# Redesigning a minibinder against the Barwin domain of pro-hevein

The starting design is a helical minibinder of 91 residues that rests its third and fourth helices, along with a loop, against the Barwin domain of pro-hevein from Hevea brasiliensis. All structures and binding effects here are computed rather than measured, so they may be mistaken.

Target sequence: GSASNVLATYHLYNSQDHGWDLNAASAYCSTWDANKPYSWRSKYGWTAFCGPVGAHGQSSCGKCLSVTNTGTGAKTTVRIVDQCSNGGLDLDVNVFRQLDTDGKGYERGHITVNYQFVDCGD

Starting binder: NRRSILRRVLEALGRFSEEEIERYLRELDAAVEAYRVAHEKGYDEGMSPEEKEDFRRAVEFVRELRQMIPGVEDEELRRELMAMLRAIQEL

This is the structural model for those sequences.
Amino acid sequence: GSASNVLATYHLYNSQDHGWDLNAASAYCSTWDANKPYSWRSKYGWTAFCGPVGAHGQSSCGKCLSVTNTGTGAKTTVRIVDQCSNGGLDLDVNVFRQLDTDGKGYERGHITVNYQFVDCGD
Amino acid sequence: NRRSILRRVLEALGRFSEEEIERYLRELDAAVEAYRVAHEKGYDEGMSPEEKEDFRRAVEFVRELRQMIPGVEDEELRRELMAMLRAIQEL
Repeated sequence: GSASNVLATYHLYNSQDHGWDLNAASAYCSTWDANKPYSWRSKYGWTAFCGPVGAHGQSSCGKCLSVTNTGTGAKTTVRIVDQCSNGGLDLDVNVFRQLDTDGKGYERGHITVNYQFVDCGD
Repeated sequence: NRRSILRRVLEALGRFSEEEIERYLRELDAAVEAYRVAHEKGYDEGMSPEEKEDFRRAVEFVRELRQMIPGVEDEELRRELMAMLRAIQEL
């Protein structure tokens, strides 16, 4: 599944500082994924998911999205670890800044993205 | 200073009653305390069920406030809000 022109905000997960610990982030998916290996938890940057295409809740936990910033063309893969309510994505700030190559989104608090569910390769 | 920043943000957004603003300010104080407790106790097994719930609420509250950033037109006030939220999450 895929969606275009979706709102993406950012959240400070501090994932690296906390050893990629889903419990320390109080992430929704921690109930099911907290005990996944470090290599799984740290393979991709994190996002909360509440977009218009794809299941909300547990069934999307652990799935991966290819995310493209429509304004800059930058693209990366992220893992869903959390829920949100903004109707789109709430990206870890490091992922957000990676996509926000012109810096304008960070100062405005959001970017517009396209996303597609993809195989995580694990 | 956190309360002053948040009050100015809520006033700038223009959709909150004084009662709602006071509720947000109380929740801000609670969120700061919840983050401090979580940091002190290691974010999980050191925390009581009540402390974990307080932290969950604080995380969601900070998320809610960060999602107000797009609506704050004053660039300086946006930066103050962003810095405040970052500082809370790094307690």

On helix 3, binder Arg63 forms salt bridges with target Asp82 and Asp90, while binder Arg66 lies against target Tyr10. Helix 4 reaches the backbone of target Leu12 and Glu107, and the loop meets target His18, Asn23 and Ala24. Below, residues belong to the binder unless marked as the target's.

## Round 1: p.Ile69Leu

Ile69 on helix 3 rests against target Gly109. With leucine there, predicted binding is essentially unchanged, and the starting design remains the running best. Leucine makes the same contact, so moving the side chain's branch point seems to matter little in this background.

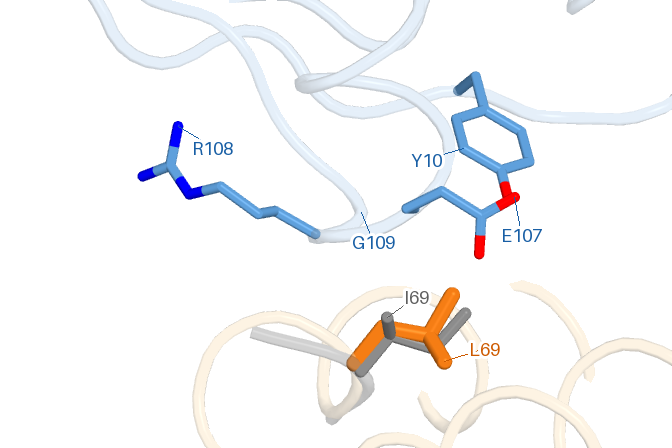
Replacement p.Ile69Leu, with the old side chain gray, the new one orange, and target Tyr10, Glu107, Arg108 and Gly109 blue. These views use one predicted model apiece and draw its polar contacts as dashes; the discussion ignores those that don't recur across predictions.

## Round 2: p.Arg66Trp + p.Arg78Asn + p.Met82Tyr

Arg66 touches target Tyr10, Arg78 hydrogen-bonds to the backbone of target Glu107, and Met82 meets target Tyr106. The variant is far inferior by the score and is dropped. It has no reliable placement on the target. The added rings may crowd the interface, but no single replacement can be blamed.

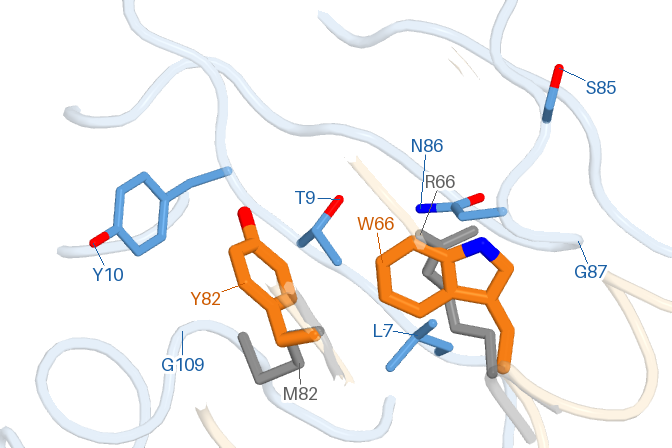
Replacements p.Arg66Trp + p.Met82Tyr near target Thr9, Tyr10 and Gly109, with the old binder laid onto the new pose.

## Round 3: p.Tyr43Arg + p.Asp44Ser + p.Ile69Ser

In the loop, Tyr43 covers target His18 and Ala24, and Asp44 touches target Asn23; Ile69 sits on target Gly109. Predicted binding stays about level, so none of these is kept. Arg43 preserves the tyrosine's contacts and adds a hydrogen bond to target His18, while both serines largely lose touch with the target. Gains and losses may cancel.

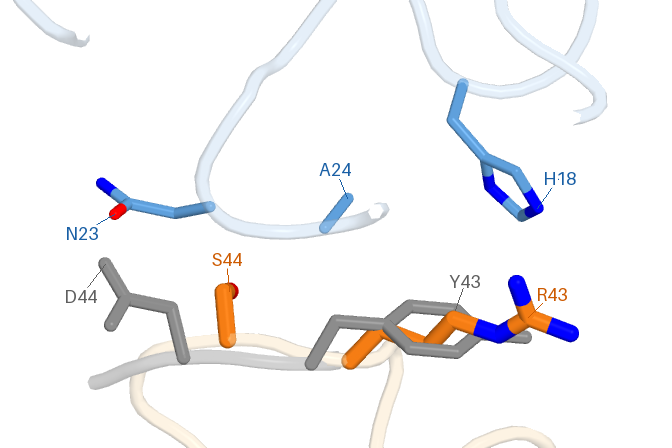
Replacements p.Tyr43Arg + p.Asp44Ser beside target His18, Asn23 and Ala24.

## Round 4: p.Ile69Gln

A polar amide replaces the isoleucine on target Gly109. The modelled interface is of much the same quality, and the running best stands. Gln69 keeps the contact and hydrogen-bonds to that glycine's backbone, but lost packing elsewhere, including Met82 against target Tyr106, may offset the gain.

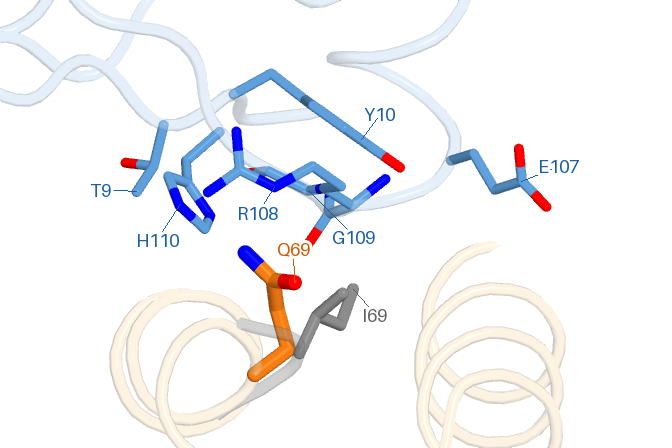
Replacement p.Ile69Gln among target Tyr10, Arg108, Gly109 and His110.

## Round 5: p.Asp44Ser

The loop aspartate that touches target Asn23 now changes alone. Predicted binding is improved, and this becomes the running best. Ser44 only grazes target Asp21, so the benefit plausibly comes from removing a negative charge near that carboxylate. The accompanying replacements in round 3 apparently masked it.

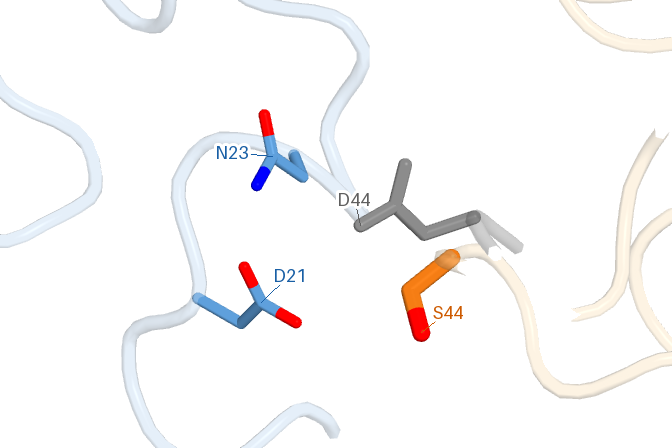
Replacement p.Asp44Ser near target Asp21 and Asn23.

## Round 6: p.Val59Tyr + p.Arg66Glu

On helix 3, Val59 lightly brushes target His11, Ala25 and Ser26, and Arg66 lies on target Tyr10. The modelled interface deteriorates sharply, and the pair is discarded. No dependable pose emerges. Tyrosine may be too large for the space, or the charge reversal may be costly; the two are not tested separately.

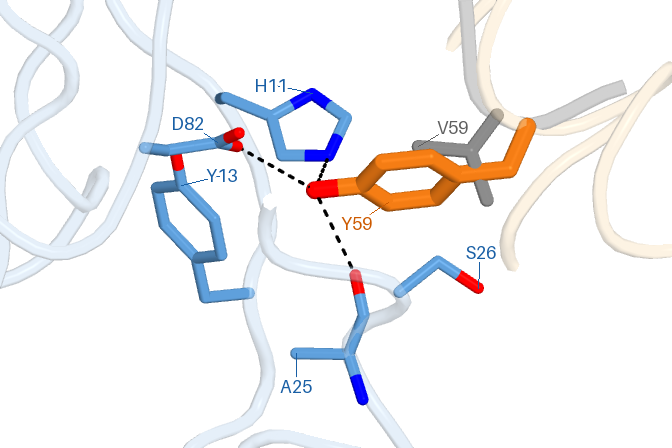
Replacement p.Val59Tyr with target His11, Tyr13, Ala25, Ser26 and Asp82.

## Round 7: p.Phe55Tyr + p.Arg86Asp

Phe55 on helix 3 leans on target Ser26, and Arg86 on helix 4 leans on target Leu12. This design is far superior by the score and takes over as the running best.

Tyr55 retains the ring's packing and adds a hydrogen bond to the backbone of target Ala24. Asp86 hydrogen-bonds to target Tyr10 and Tyr106 while nestling against target Tyr10 and Leu12. A carboxylate is a good acceptor for tyrosine hydroxyls, which probably explains the fit. Arg66 also gains hydrogen bonds to target Tyr10. How the benefit divides between the replacements is unresolved.

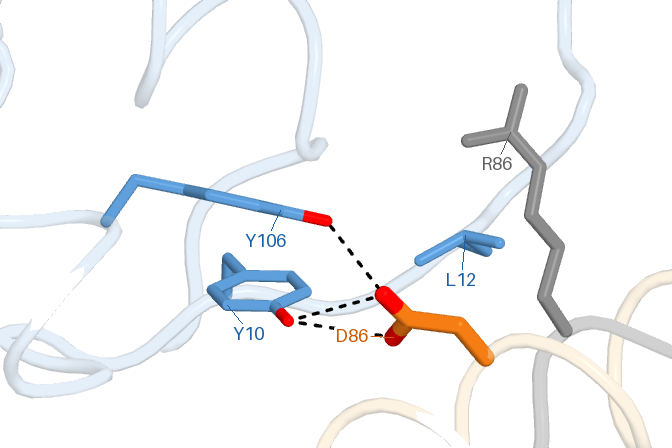
Replacement p.Arg86Asp beside target Tyr10, Leu12 and Tyr106.

## Round 8: p.Ile69Leu

The replacement from round 1 returns in the new background, where Ile69 still touches target Gly109. Predicted binding is greatly reduced, so isoleucine stays. Leu69 only skims target Tyr10, Arg108 and Gly109. Arg63 loses packing against target Cys84 and Asp90, and Arg66 loses its bond to the backbone of target Tyr10. In this particular background, a small change of shape may unseat helix 3.

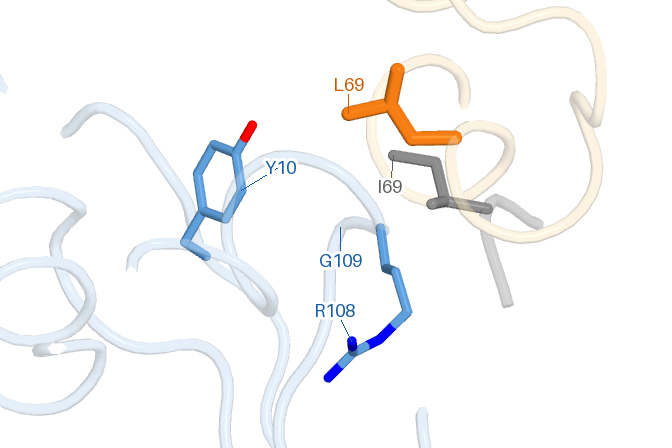
Replacement p.Ile69Leu near target Tyr10, Arg108 and Gly109.

## Round 9: p.Asp86Asn

Asp86, hydrogen-bonded to target Tyr10 and Tyr106, becomes a neutral amide of similar size. The result is inferior by the score and is set aside. Asn86 still touches target Leu12 but bonds to neither tyrosine. Since the shape hardly changes, the carboxylate itself appears to matter.

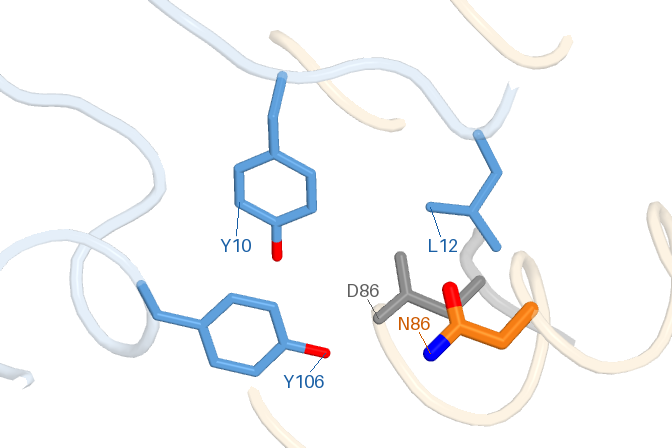
Replacement p.Asp86Asn with target Tyr10, Leu12 and Tyr106.

## Round 10: p.Leu85Ala

Leu85 on helix 4 has no lasting contact with the target. Trimming it leaves predicted binding about the same, and leucine is retained. Ala85 is likewise out of contact, which may explain the tolerance, although Gln67 and Arg78 lose bonds to the target backbone.

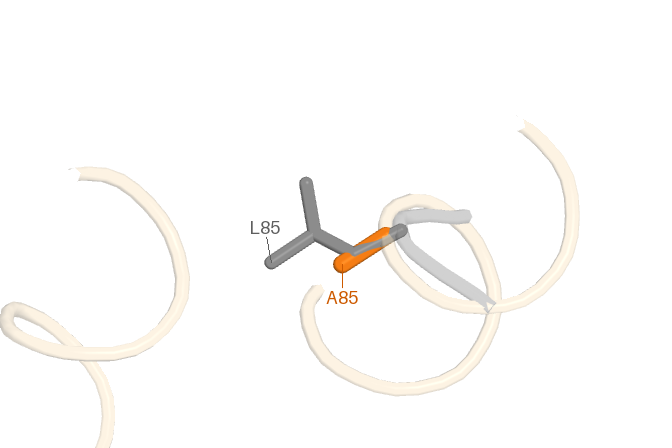
Replacement p.Leu85Ala, with no target residue close enough to draw.

## Round 11: p.Ile5Thr

Ile5 lies on helix 1, off the binding face. The modelled interface deteriorates slightly, leaving the running best in place. Thr5 does not engage the target either, yet Asp86 loses packing against target Tyr10, and Gln67 its bond to the backbone of target Asn86. Any effect is presumably indirect.

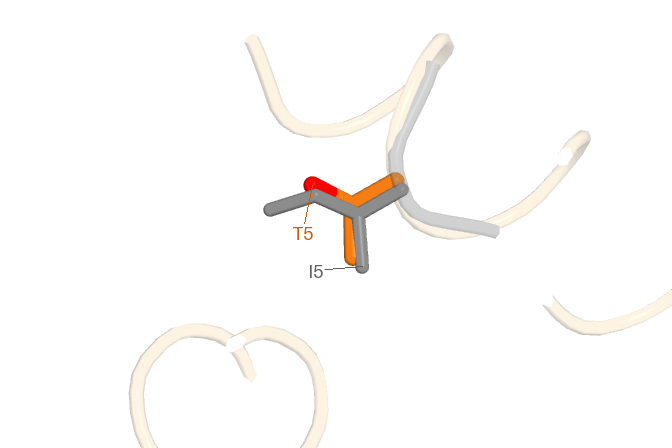
Replacement p.Ile5Thr, with no target residue within drawing range.

## Round 12: p.Ser4Glu + p.Tyr35Leu + p.Ile69Leu

Ser4 on helix 1 and Tyr35 on helix 2 make no stable target contact, while Ile69 meets target Gly109. By the score this combination is far inferior, and it is not carried forward. Contacts at the replaced positions stay as they were, but Arg66 loses its hydrogen bonds to target Tyr10, and Arg63 its packing against target Cys84. The resemblance to round 8 suggests a role for Leu69, without clearing the other replacements.

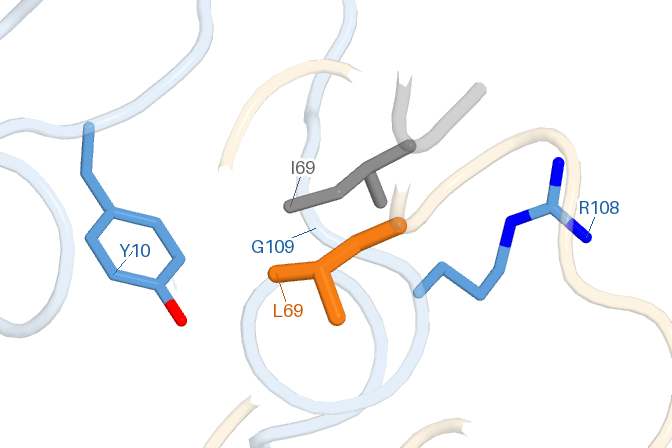
Replacement p.Ile69Leu alongside target Tyr10, Arg108 and Gly109.

## Round 13: p.Glu60Leu + p.Gln67Ser + p.Ile69Leu

All three positions are on helix 3. Glu60 has no steady partner, Gln67 hydrogen-bonds to target Ser85 and Asn86, and Ile69 touches target Gly109. Predicted binding is slightly improved, and all three replacements enter the running best.

Leu60 stays clear of the target, Ser67 just brushes target Asn86, and Leu69 rests on target Gly109. Meanwhile, Arg63 gains hydrogen bonds to target His11 and the backbone of target Gln83. Glu60 lay near target Asp82 in the starting design, so removing its charge may help, or the smaller Ser67 may let the helix accommodate Leu69. Neither idea is tested alone.

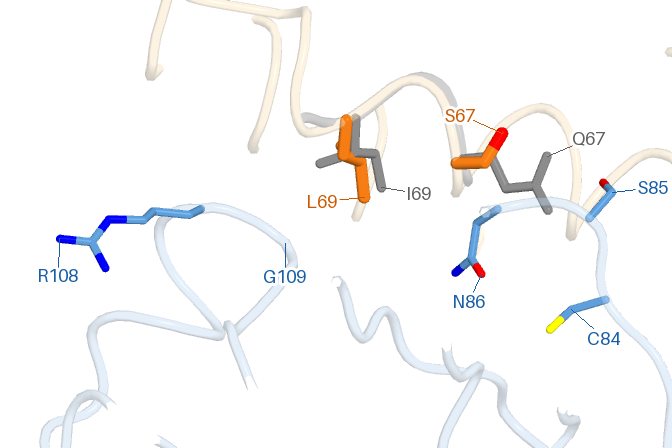
Replacements p.Gln67Ser + p.Ile69Leu near target Ser85, Asn86, Arg108 and Gly109.

## Round 14: p.Asp86Thr + p.Gln89Ser

On helix 4, Asp86 bonds to target Tyr10 and Tyr106, and Gln89 to target His11, Leu12 and Asn14. The modelled interface deteriorates badly, so both stay as they were. Thr86 and Ser89 keep only packing against target Leu12. Their small hydroxyl side chains probably lack the charge or reach that the hydrogen bonds relied on.

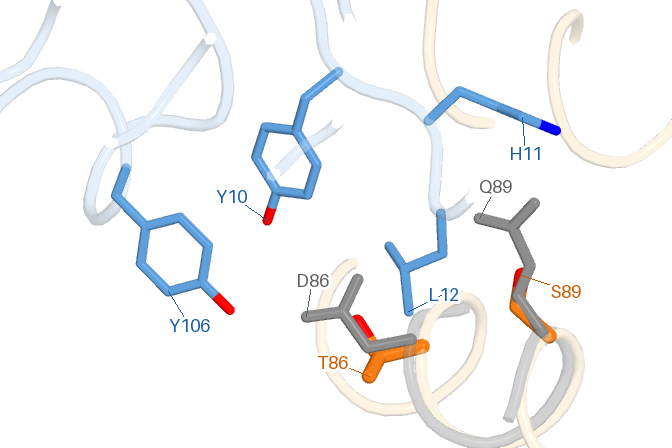
Replacements p.Asp86Thr + p.Gln89Ser with target Tyr10, His11, Leu12 and Tyr106.

## Round 15: p.Arg56Gln + p.Met82Phe + p.Asp86Val

Arg56 grazes target Ser26, Met82 fits against target Tyr10, Tyr106 and Gly109, and Asp86 bonds to those same tyrosines. Predicted binding is steeply reduced, and the running best holds. The variant's position is too uncertain to read contacts from. Valine's side chain cannot accept hydrogen bonds, and phenylalanine may fit less easily than flexible methionine, though their shares of the loss are unknown.

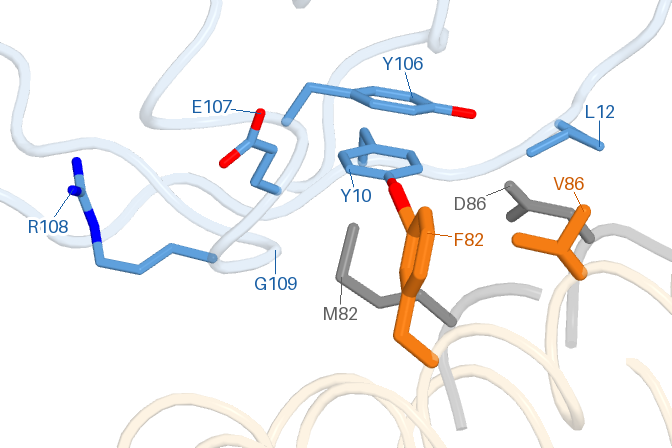
Replacements p.Met82Phe + p.Asp86Val near target Tyr10, Leu12, Tyr106 and Gly109.

## Round 16: p.Leu69Ser

The leucine on target Gly109 gives way to a small polar residue. The two designs are about equal by the score, and Leu69 remains. Ser69 makes only glancing contact with target Arg108 and Gly109, suggesting that hydrophobic bulk here contributes little in this background.

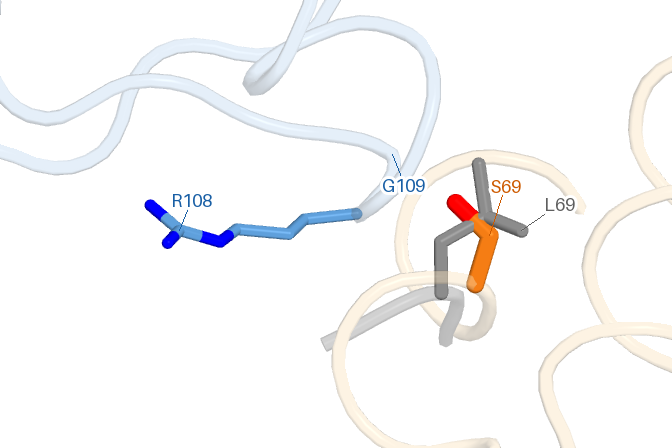
Replacement p.Leu69Ser beside target Arg108 and Gly109.

## Round 17: p.Tyr43Ile + p.Tyr55Trp

Tyr43 lies over target His18 and Ala24, while Tyr55 touches target Ser26 and bonds to the backbone of target Ala24. The pair proves far inferior by the score and is rejected. No trustworthy pose is obtained. Tryptophan is bulkier and lacks the hydroxyl, and isoleucine gives up a broad ring, so either could be responsible.

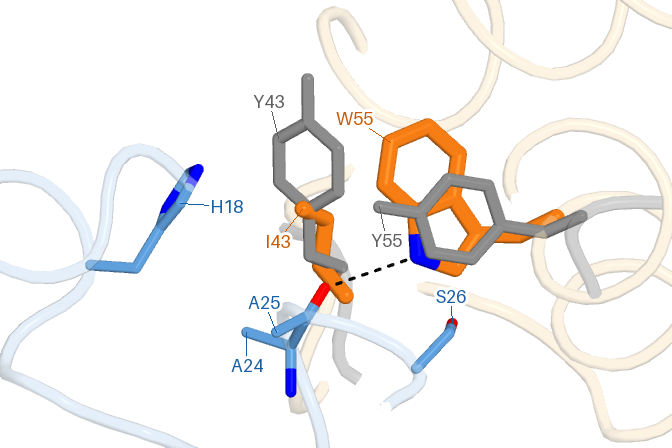
Replacements p.Tyr43Ile + p.Tyr55Trp with target His18, Ala24, Ala25 and Ser26.

## Round 18: p.Leu60Asp + p.Gln89Asp

Leu60 has no regular target contact, whereas Gln89 hydrogen-bonds to target His11, the backbone of target Leu12 and, through its own backbone, target Asn14. Predicted binding is greatly reduced, and neither replacement is kept. Asp89 retains only packing against target Leu12, probably because it is shorter and lacks the amide donor. Arg63 also loses hold of target His11. Asp60 makes no steady contact, though its charge may be unwelcome near target Asp82.

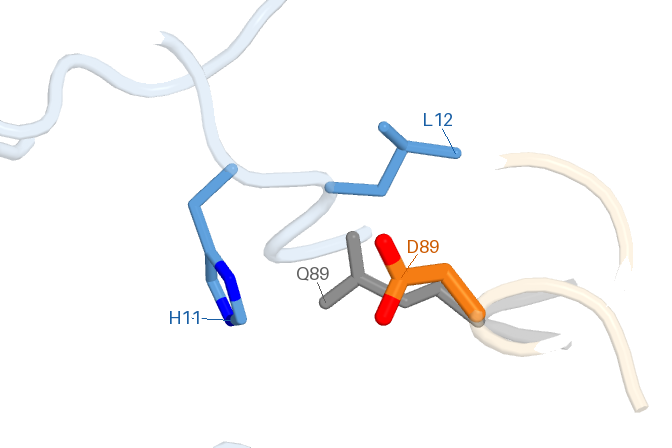
Replacement p.Gln89Asp beside target His11 and Leu12.

## The overall best and what the target favors

The overall best is the design from round 13, far superior to the start by the score and with a confidently predicted interface. It carries p.Asp44Ser + p.Phe55Tyr + p.Glu60Leu + p.Gln67Ser + p.Ile69Leu + p.Arg86Asp.

Final binder: NRRSILRRVLEALGRFSEEEIERYLRELDAAVEAYRVAHEKGYSEGMSPEEKEDYRRAVLFVRELRSMLPGVEDEELRRELMAMLDAIQEL

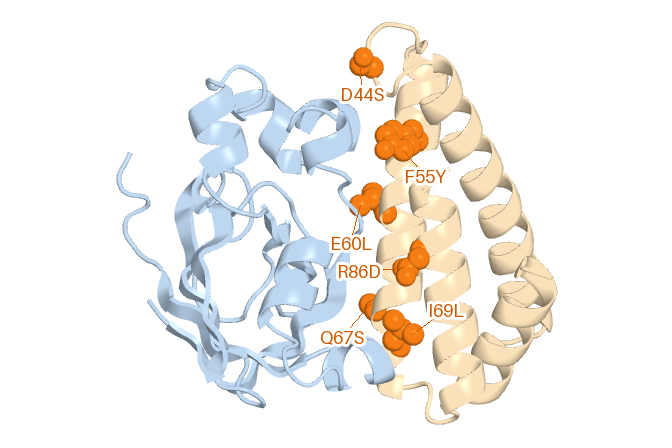
The whole final complex, with the target pale blue, the binder pale orange, and side chains that differ from the start as orange spheres.

The predictions favor a hydrogen-bond network around target Tyr10, His11 and Leu12. The clearest preference is for aspartate at binder position 86, facing target Tyr10 and Tyr106, where even asparagine falls short. Glutamine at 89, flexible methionine at 82, arginine at 66 and tyrosine at 55 also appear to carry the interface, although they change only in combinations. Arg63, never replaced, supplies the positive charge facing target Asp82 and Asp90.

At position 44, near target Asp21, the models prefer serine to aspartate. Position 69 accepts several side chains, but leucine's effect there depends strongly on the rest of the design. The predictions argue against combinations that shorten Gln89, remove Arg66, or add bulk at 55, 59 or 82, and against giving up the carboxylate at 86.